Shaping a nanobody against an EF-hand protein

An aspartate on a loop, sharing its surface with helical glutamates and tyrosines, marks this site on an EF-hand domain-containing protein from Ruegeria arenilitoris. The binder is a nanobody. All structures and binding effects here are model predictions, and experiments might show otherwise.

Target: MAFGKDGPLIKRSIKELLEKAGLEDDGLLDESEFIKILMHASAQRFGMAIELFFGATGIAKKYESQRLSIEHFAEGYYERMNCDDALNPFLSHDWRSIDTTIAMDRHIKESRQIRRRPRQS

Starting nanobody: QVQLVESGGGLVQAGGSLRLACIASGRTSDIKATAWFRQAPGKEREFVAAIRQVGGRTYYGESVKGRFTISRDNAKNTVYLQMNRLKPEDTAVYFCAAVLVLLYSLGSPSNYDFWGQGTQVTVSS

The predicted pose of the binder on its target:
């Protein structure tokens, strides 16, 4: 998974989803630095970048925001990864130094331990 | 431009309670976090508590955890600090501060852009 090759693809995918959701982003998704942060936070996993986006939109809707901002991504990341603020890539100017694979590996392992079964009708 | 005004300070007996308010005006929609700091005579400013605008997550200095509660009323642009079980060592000038950029470190005074004038809290034995 090449980091630089996935940036343009994720940007296009999220822009399409944002338009369908009817949210404004005030140019956030046009910032190449933000897209790099998003891919780093997802540990270069395209599906996780999409899940982080949906988490952020959920935060924006919960607070009735008309605009998706990096704050929504920061809170959504915290909720999903349960990390200290210093390890949250959306909160740090030096996000490149944060090892997001530790939190990601824990998250994936915990998600595999949770299974939903159909309810009896 | 953001202006912050503290109120609610005063003299209180040890074991008592006090509620501080920080009222924000101006471009309050730009605030990303609001914090309380305190400074006793001859000491550096000490982090007390902070609250984030989005998510409302709260943070406390170790010396006040379990005794102080920070909260926000968005309709009034006001952040409160409820101080319970006060001790003489809580005596200080309490300052409200706000930051307009998203930061992971909310405990450093140098990261805050706007400050109130401070309100005196004195806890007697």

Numbering is sequential along each chain, not by an antibody scheme. Substituted residues are the binder's, and their contact partners are the target's. Each design is compared with the baseline, the best so far.

Problem 1. In CDR2, glutamine 53 to arginine accompanies valine 54 to isoleucine. Gln53 has no steady partner, while Val54 rests against Glu71. What happens?

Solution. Predicted binding improves, making this the baseline. Arg53 forms a salt bridge with Glu71, and Ile54 reaches Tyr63 and His72 as well as Glu71. Complementary charge and fuller packing may both help.

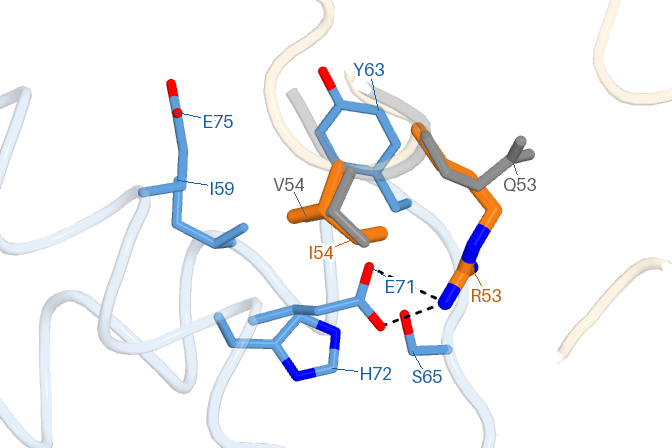
Substitutions at 53 and 54 near Tyr63, Glu71 and His72, with old side chains gray, new ones orange and target residues blue. Here and below, any dashes link polar atoms that lie close in one sampled model; the description keeps to bonds found in a majority of the models.

Problem 2. Take arginine 53 to glutamine, arginine 57 to tyrosine and leucine 102 to arginine. Arg53 pairs with Glu71, Arg57 bridges Glu75 and Asp85 while lying against Tyr78, and CDR3's Leu102 touches Ile70, Glu71 and Leu91. What follows?

Solution. Predicted binding is greatly reduced, with no reliable placement of the nanobody. Removing two cations from an acidic surface is a plausible cause.

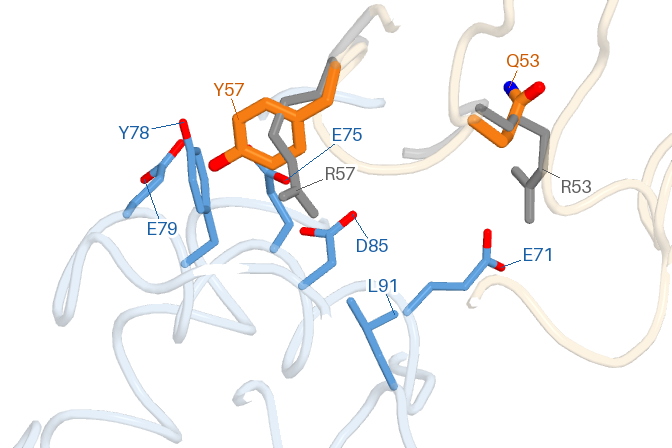
Tyr57 and Gln53 overlaid on the baseline pose, near Glu71, Glu75 and Asp85.

Problem 3. What about glycine 55 to threonine, arginine 57 to tyrosine and leucine 102 to isoleucine? Gly55 hydrogen-bonds through its backbone to Tyr63; the others have the contacts just described.

Solution. Predicted binding falls sharply, and the pose is uncertain. Tyrosine cannot replace arginine's salt bridges, and threonine may strain a backbone suited to glycine.

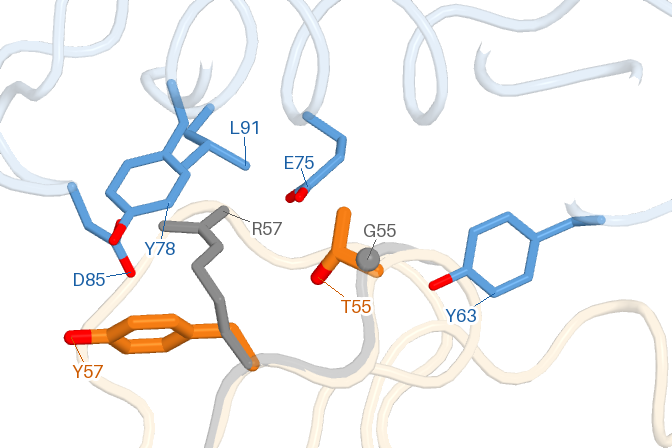
Tyr57 and Thr55 overlaid on the baseline pose, near Tyr63, Tyr78 and Asp85.

Problem 4. Consider lysine 32 to isoleucine, leucine 102 to threonine and leucine 103 to glutamine. CDR1's Lys32 forms a salt bridge with Glu71, Leu102 contacts Ile70, Glu71 and Leu91, and Leu103 grazes Leu91. How does this fare?

Solution. Predicted binding is improved, and all three carry forward. Ile32 still touches Glu71, and Gln103 grazes Leu91. Thr102 keeps leucine's partners and adds a hydrogen bond to Glu71, perhaps offsetting that glutamate's lost salt bridges with binder positions 32 and 53.

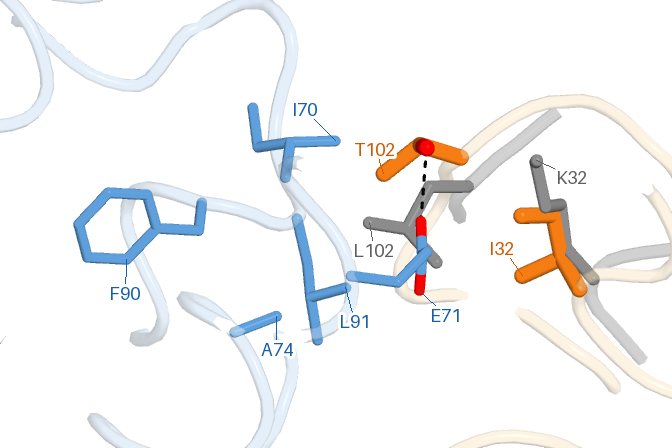
Thr102 and Ile32 near Ile70, Glu71 and Leu91.

Problem 5. Try arginine 52 to lysine, arginine 53 to tryptophan and tyrosine 104 to histidine. Arg52 contacts Asp85 and Leu91, and Arg53 brushes Tyr63. Tyr104 lies against Asp85, Ala86, Leu91 and Ser92, with a backbone hydrogen bond to Leu91. What results?

Solution. A large reduction in predicted binding. Lys52 pairs with Glu71 instead, Trp53 brushes Tyr63, and His104 only skims His93. The grip on the target's Asp85 loop apparently loosens.

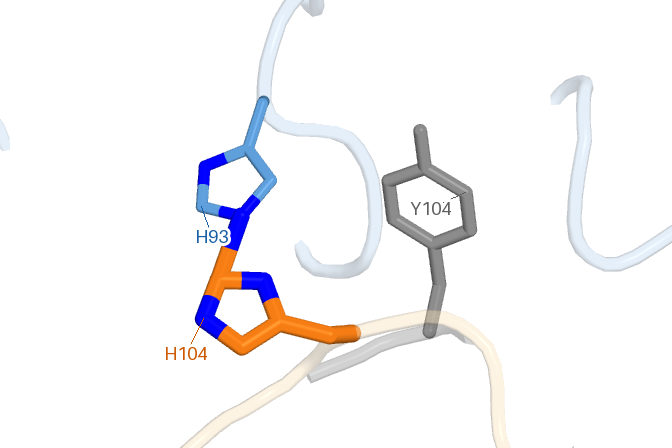
His104 near His93, with the old binder overlaid on the new pose.

Problem 6. Aspartate 30 to lysine joins arginine 53 to tryptophan and threonine 102 to phenylalanine. Asp30 pairs with Arg67, Arg53 skims Tyr63, and Thr102 hydrogen-bonds to Glu71. Which way does binding move?

Solution. Predicted binding is reduced. Lys30 finds no steady partner, Trp53 adds little, and Phe102 keeps the packing without the hydrogen bond. Binder Arg52 also loses its Asp85 bridge, so several polar losses may contribute.

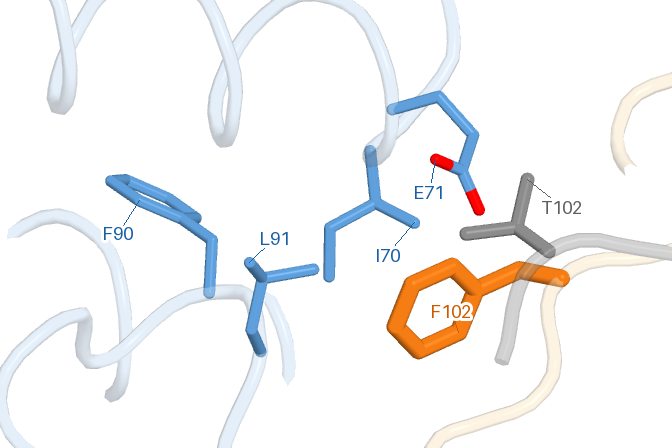
Phe102 near Ile70, Glu71 and Leu91, with the old binder overlaid on the new pose.

Problem 7. Isoleucine 54 to lysine comes with arginine 57 to tyrosine. Ile54 sits against Tyr63, Glu71 and His72; Arg57 engages Tyr78 and Asp85. What is the effect?

Solution. Predicted binding drops steeply, leaving no dependable pose. A charge at 54 probably cannot replace one at 57, and may disturb packing.

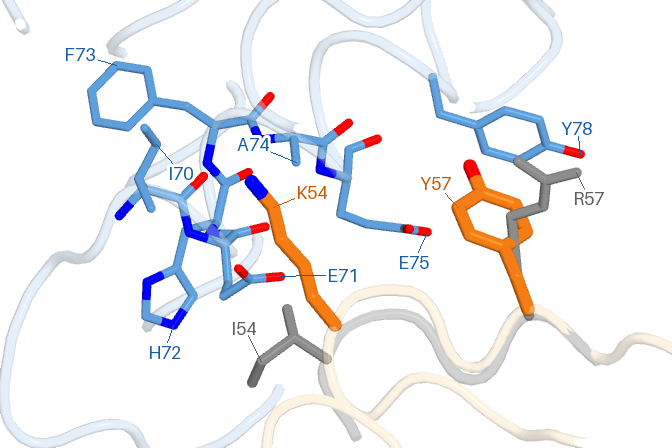
Tyr57 and Lys54 overlaid on the baseline pose, near Glu71, His72 and Tyr78.

Problem 8. What follows from aspartate 30 to leucine, arginine 57 to methionine and tyrosine 59 to tryptophan? Asp30 pairs with Arg67, Arg57 pairs with Asp85, and Tyr59 hydrogen-bonds to Asp85.

Solution. Predicted binding is much reduced, with no settled pose. Methionine offers length without charge, and the combined loss of polar partners may be responsible.

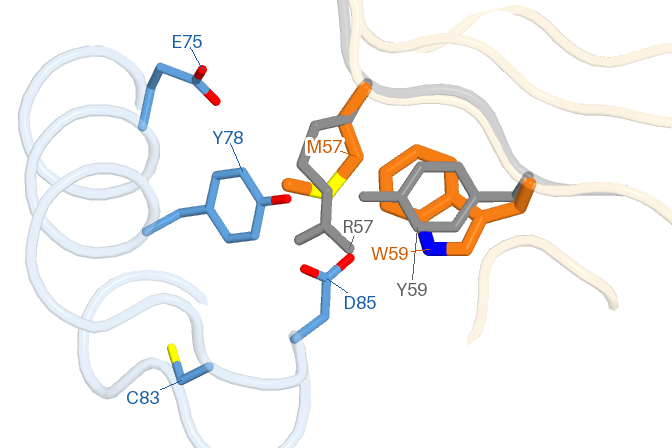
Met57 and Trp59 overlaid on the baseline pose, near Tyr78 and Asp85.

Problem 9. Pair tyrosine 59 to tryptophan with leucine 100 to glutamate. Tyr59 touches and hydrogen-bonds to Asp85; Leu100 has no steady target contact. What happens?

Solution. Predicted binding falls heavily, and placement is unreliable. Glu100 might be repelled by the acidic site or reshape CDR3, but the contacts cannot identify the cause.

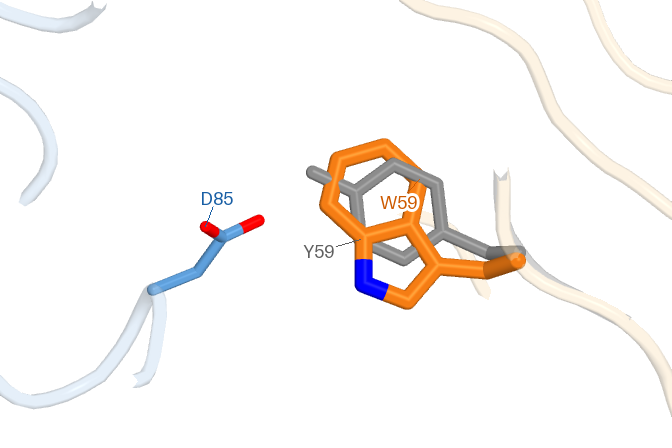
Trp59 overlaid on the baseline pose, near Asp85.

Problem 10. Combine arginine 57 to glutamine, threonine 102 to tryptophan and glutamine 103 to leucine. Arg57 contacts Tyr78 and Asp85, Thr102 meets Ile70, Glu71 and Leu91, and Gln103 grazes Leu91. How does this compare?

Solution. Predicted binding is far weaker, without a trustworthy pose. Glutamine lacks the charge for Asp85, and tryptophan may crowd threonine's niche.

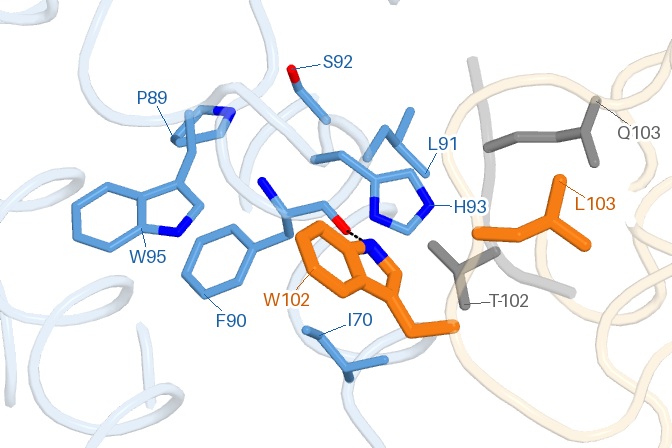
Trp102 and Leu103 near Ile70, Phe90 and Leu91.

Problem 11. Take arginine 52 to methionine, tyrosine 59 to asparagine and threonine 102 to arginine. Arg52 and Tyr59 both engage Asp85, while Thr102 hydrogen-bonds to Glu71. What changes?

Solution. Predicted binding is greatly reduced. The pose shifts: Met52 touches Glu71, Asn59 has no steady partner, and Arg102 pairs with Glu31 beside Leu28 and Ile70. These contacts apparently cannot repay the losses at Asp85.

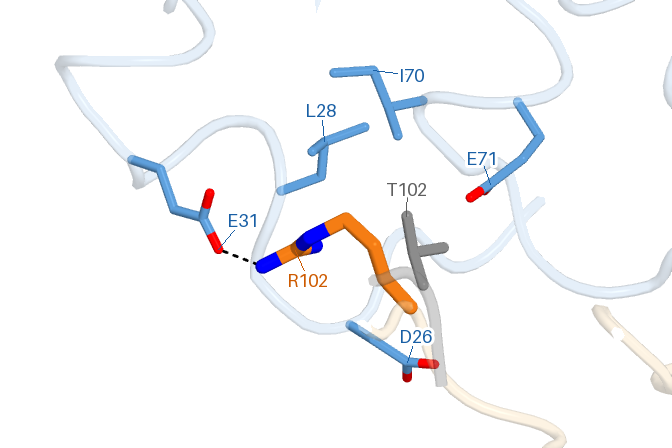
Arg102 near Leu28, Glu31 and Ile70, with the old binder overlaid on the new pose.

Problem 12. Consider isoleucine 32 to valine, arginine 52 to isoleucine and arginine 57 to lysine. Ile32 touches Glu71, and both arginines bridge to Asp85. What results?

Solution. Predicted binding declines sharply, and no convincing pose emerges. One lysine may be a poor substitute for two guanidinium groups, each able to donate several hydrogen bonds.

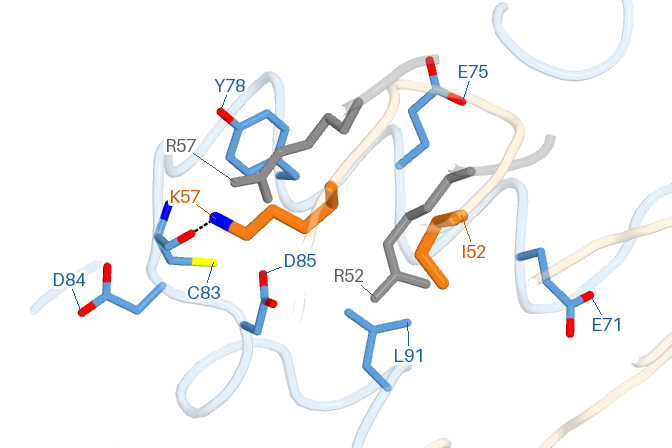
Lys57 and Ile52 near Tyr78, Asp85 and Leu91.

Problem 13. Try isoleucine 54 to valine, threonine 102 to phenylalanine and glutamine 103 to isoleucine. Ile54 meets Tyr63, Glu71 and His72, Thr102 hydrogen-bonds to Glu71, and Gln103 skims Leu91. What follows?

Solution. Predicted binding suffers a large reduction. Val54 keeps those partners and adds Glu75, but Phe102 loses Glu71 and Ile103 has no steady contact. Binder Arg52 loses Asp85, as in the earlier Phe102 design, suggesting the ring displaces it.

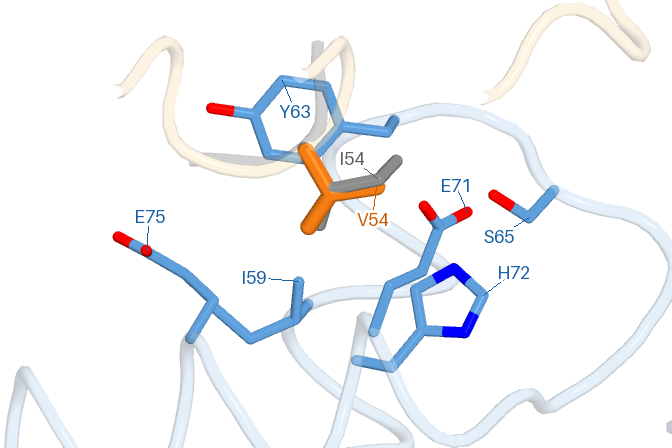
Val54 near Tyr63, Glu71, His72 and Glu75.

Problem 14. What about isoleucine 54 to lysine, arginine 57 to tryptophan and glutamine 103 to tryptophan? Ile54 contacts Tyr63, Glu71 and His72, Arg57 engages Tyr78 and Asp85, and Gln103 brushes Leu91.

Solution. Predicted binding is much reduced, and the pose is unresolved. Trp57 could conceivably stack against Tyr78 but cannot balance Asp85's charge.

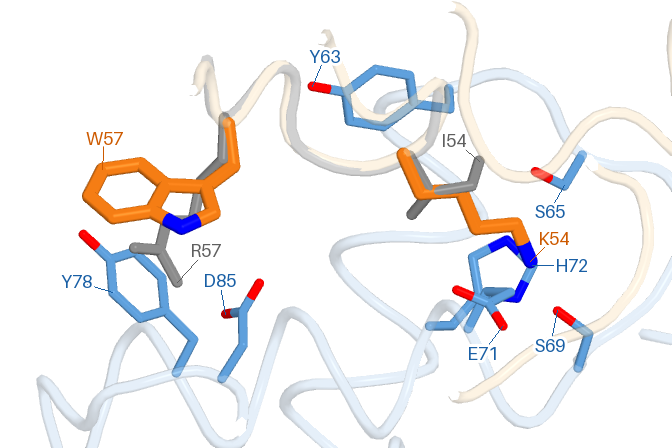
Trp57 and Lys54 overlaid on the baseline pose, near Tyr63, Tyr78 and Asp85.

Problem 15. Combine tyrosine 59 to tryptophan, valine 99 to threonine and serine 105 to aspartate. Tyr59 hydrogen-bonds to Asp85; neither CDR3 residue has a steady target partner. What happens?

Solution. Predicted binding improves, and this becomes the baseline. Trp59 only grazes Asp85, while Thr99 and Asp105 make no steady contact, leaving the gain unexplained. Trp59 is tolerated here, which points toward Glu100 as the trouble in design 9.

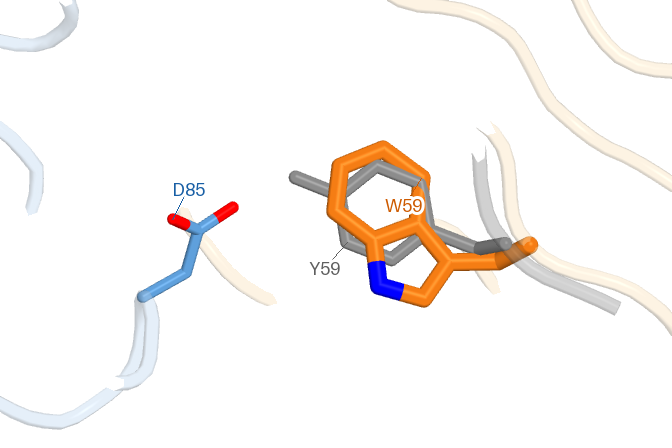
Trp59 near Asp85.

Problem 16. Take glycine 56 to threonine, arginine 57 to lysine and tyrosine 104 to methionine. Gly56 skims Tyr63, and Arg57 engages Glu75, Tyr78 and Asp85. Tyr104 touches Asp85 and Ala86 and bonds to Leu91's backbone. How does this fare?

Solution. Predicted binding is strongly reduced. Thr56 brushes Tyr63 and Glu75, Lys57 loses the Glu75 bridge, and Met104 adds Ser92 but lacks the backbone bond. Binder Thr102 also stops packing against Glu71. Together these losses probably outweigh a new hydrogen bond from binder Arg72 to Tyr63.

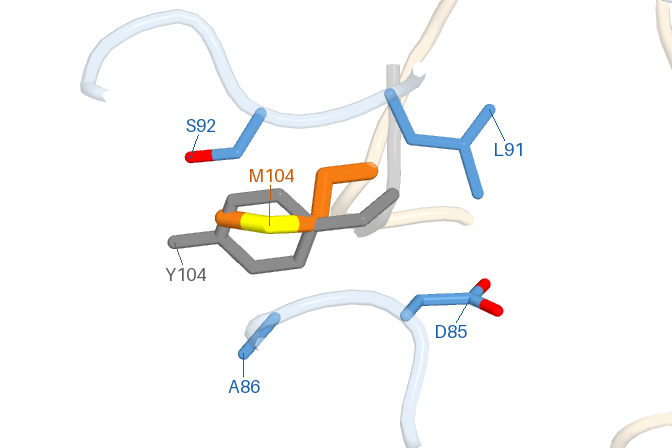
Met104 near Asp85, Ala86, Leu91 and Ser92.

The best overall is design 15, combining the substitutions of designs 1, 4 and 15. Its predicted binding is greatly improved over the start, with moderate confidence in the interface.

Final nanobody: QVQLVESGGGLVQAGGSLRLACIASGRTSDIIATAWFRQAPGKEREFVAAIRRIGGRTWYGESVKGRFTISRDNAKNTVYLQMNRLKPEDTAVYFCAATLVTQYDLGSPSNYDFWGQGTQVTVSS

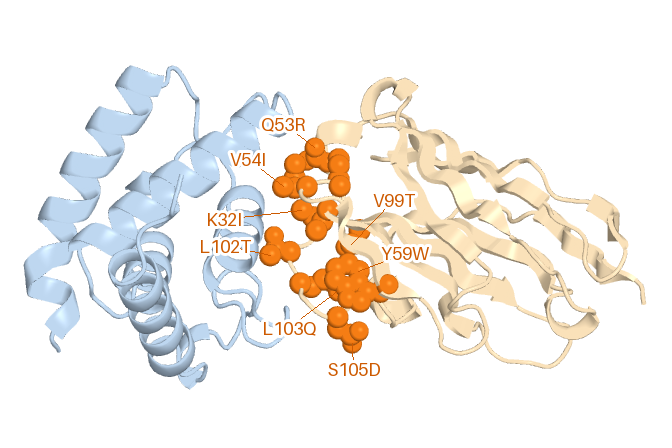
The final complex, with target pale blue, binder pale orange and side chains differing from the start as orange spheres.

The predictions favor arginines at binder positions 52 and 57, converging on the target's Asp85 and reaching Glu71 and Glu75 respectively. They favor isoleucines at 32 and 54 against the Glu71 helix, Gly55 bonding to Tyr63, a small hydroxyl-bearing threonine at 102 beside Glu71, and Tyr104 along the Asp85 loop. They disfavor replacing either arginine, even with lysine, and placing bulky residues at 102, lysine at 54 or glutamate at 100. Since every design combines substitutions, these preferences remain inferences.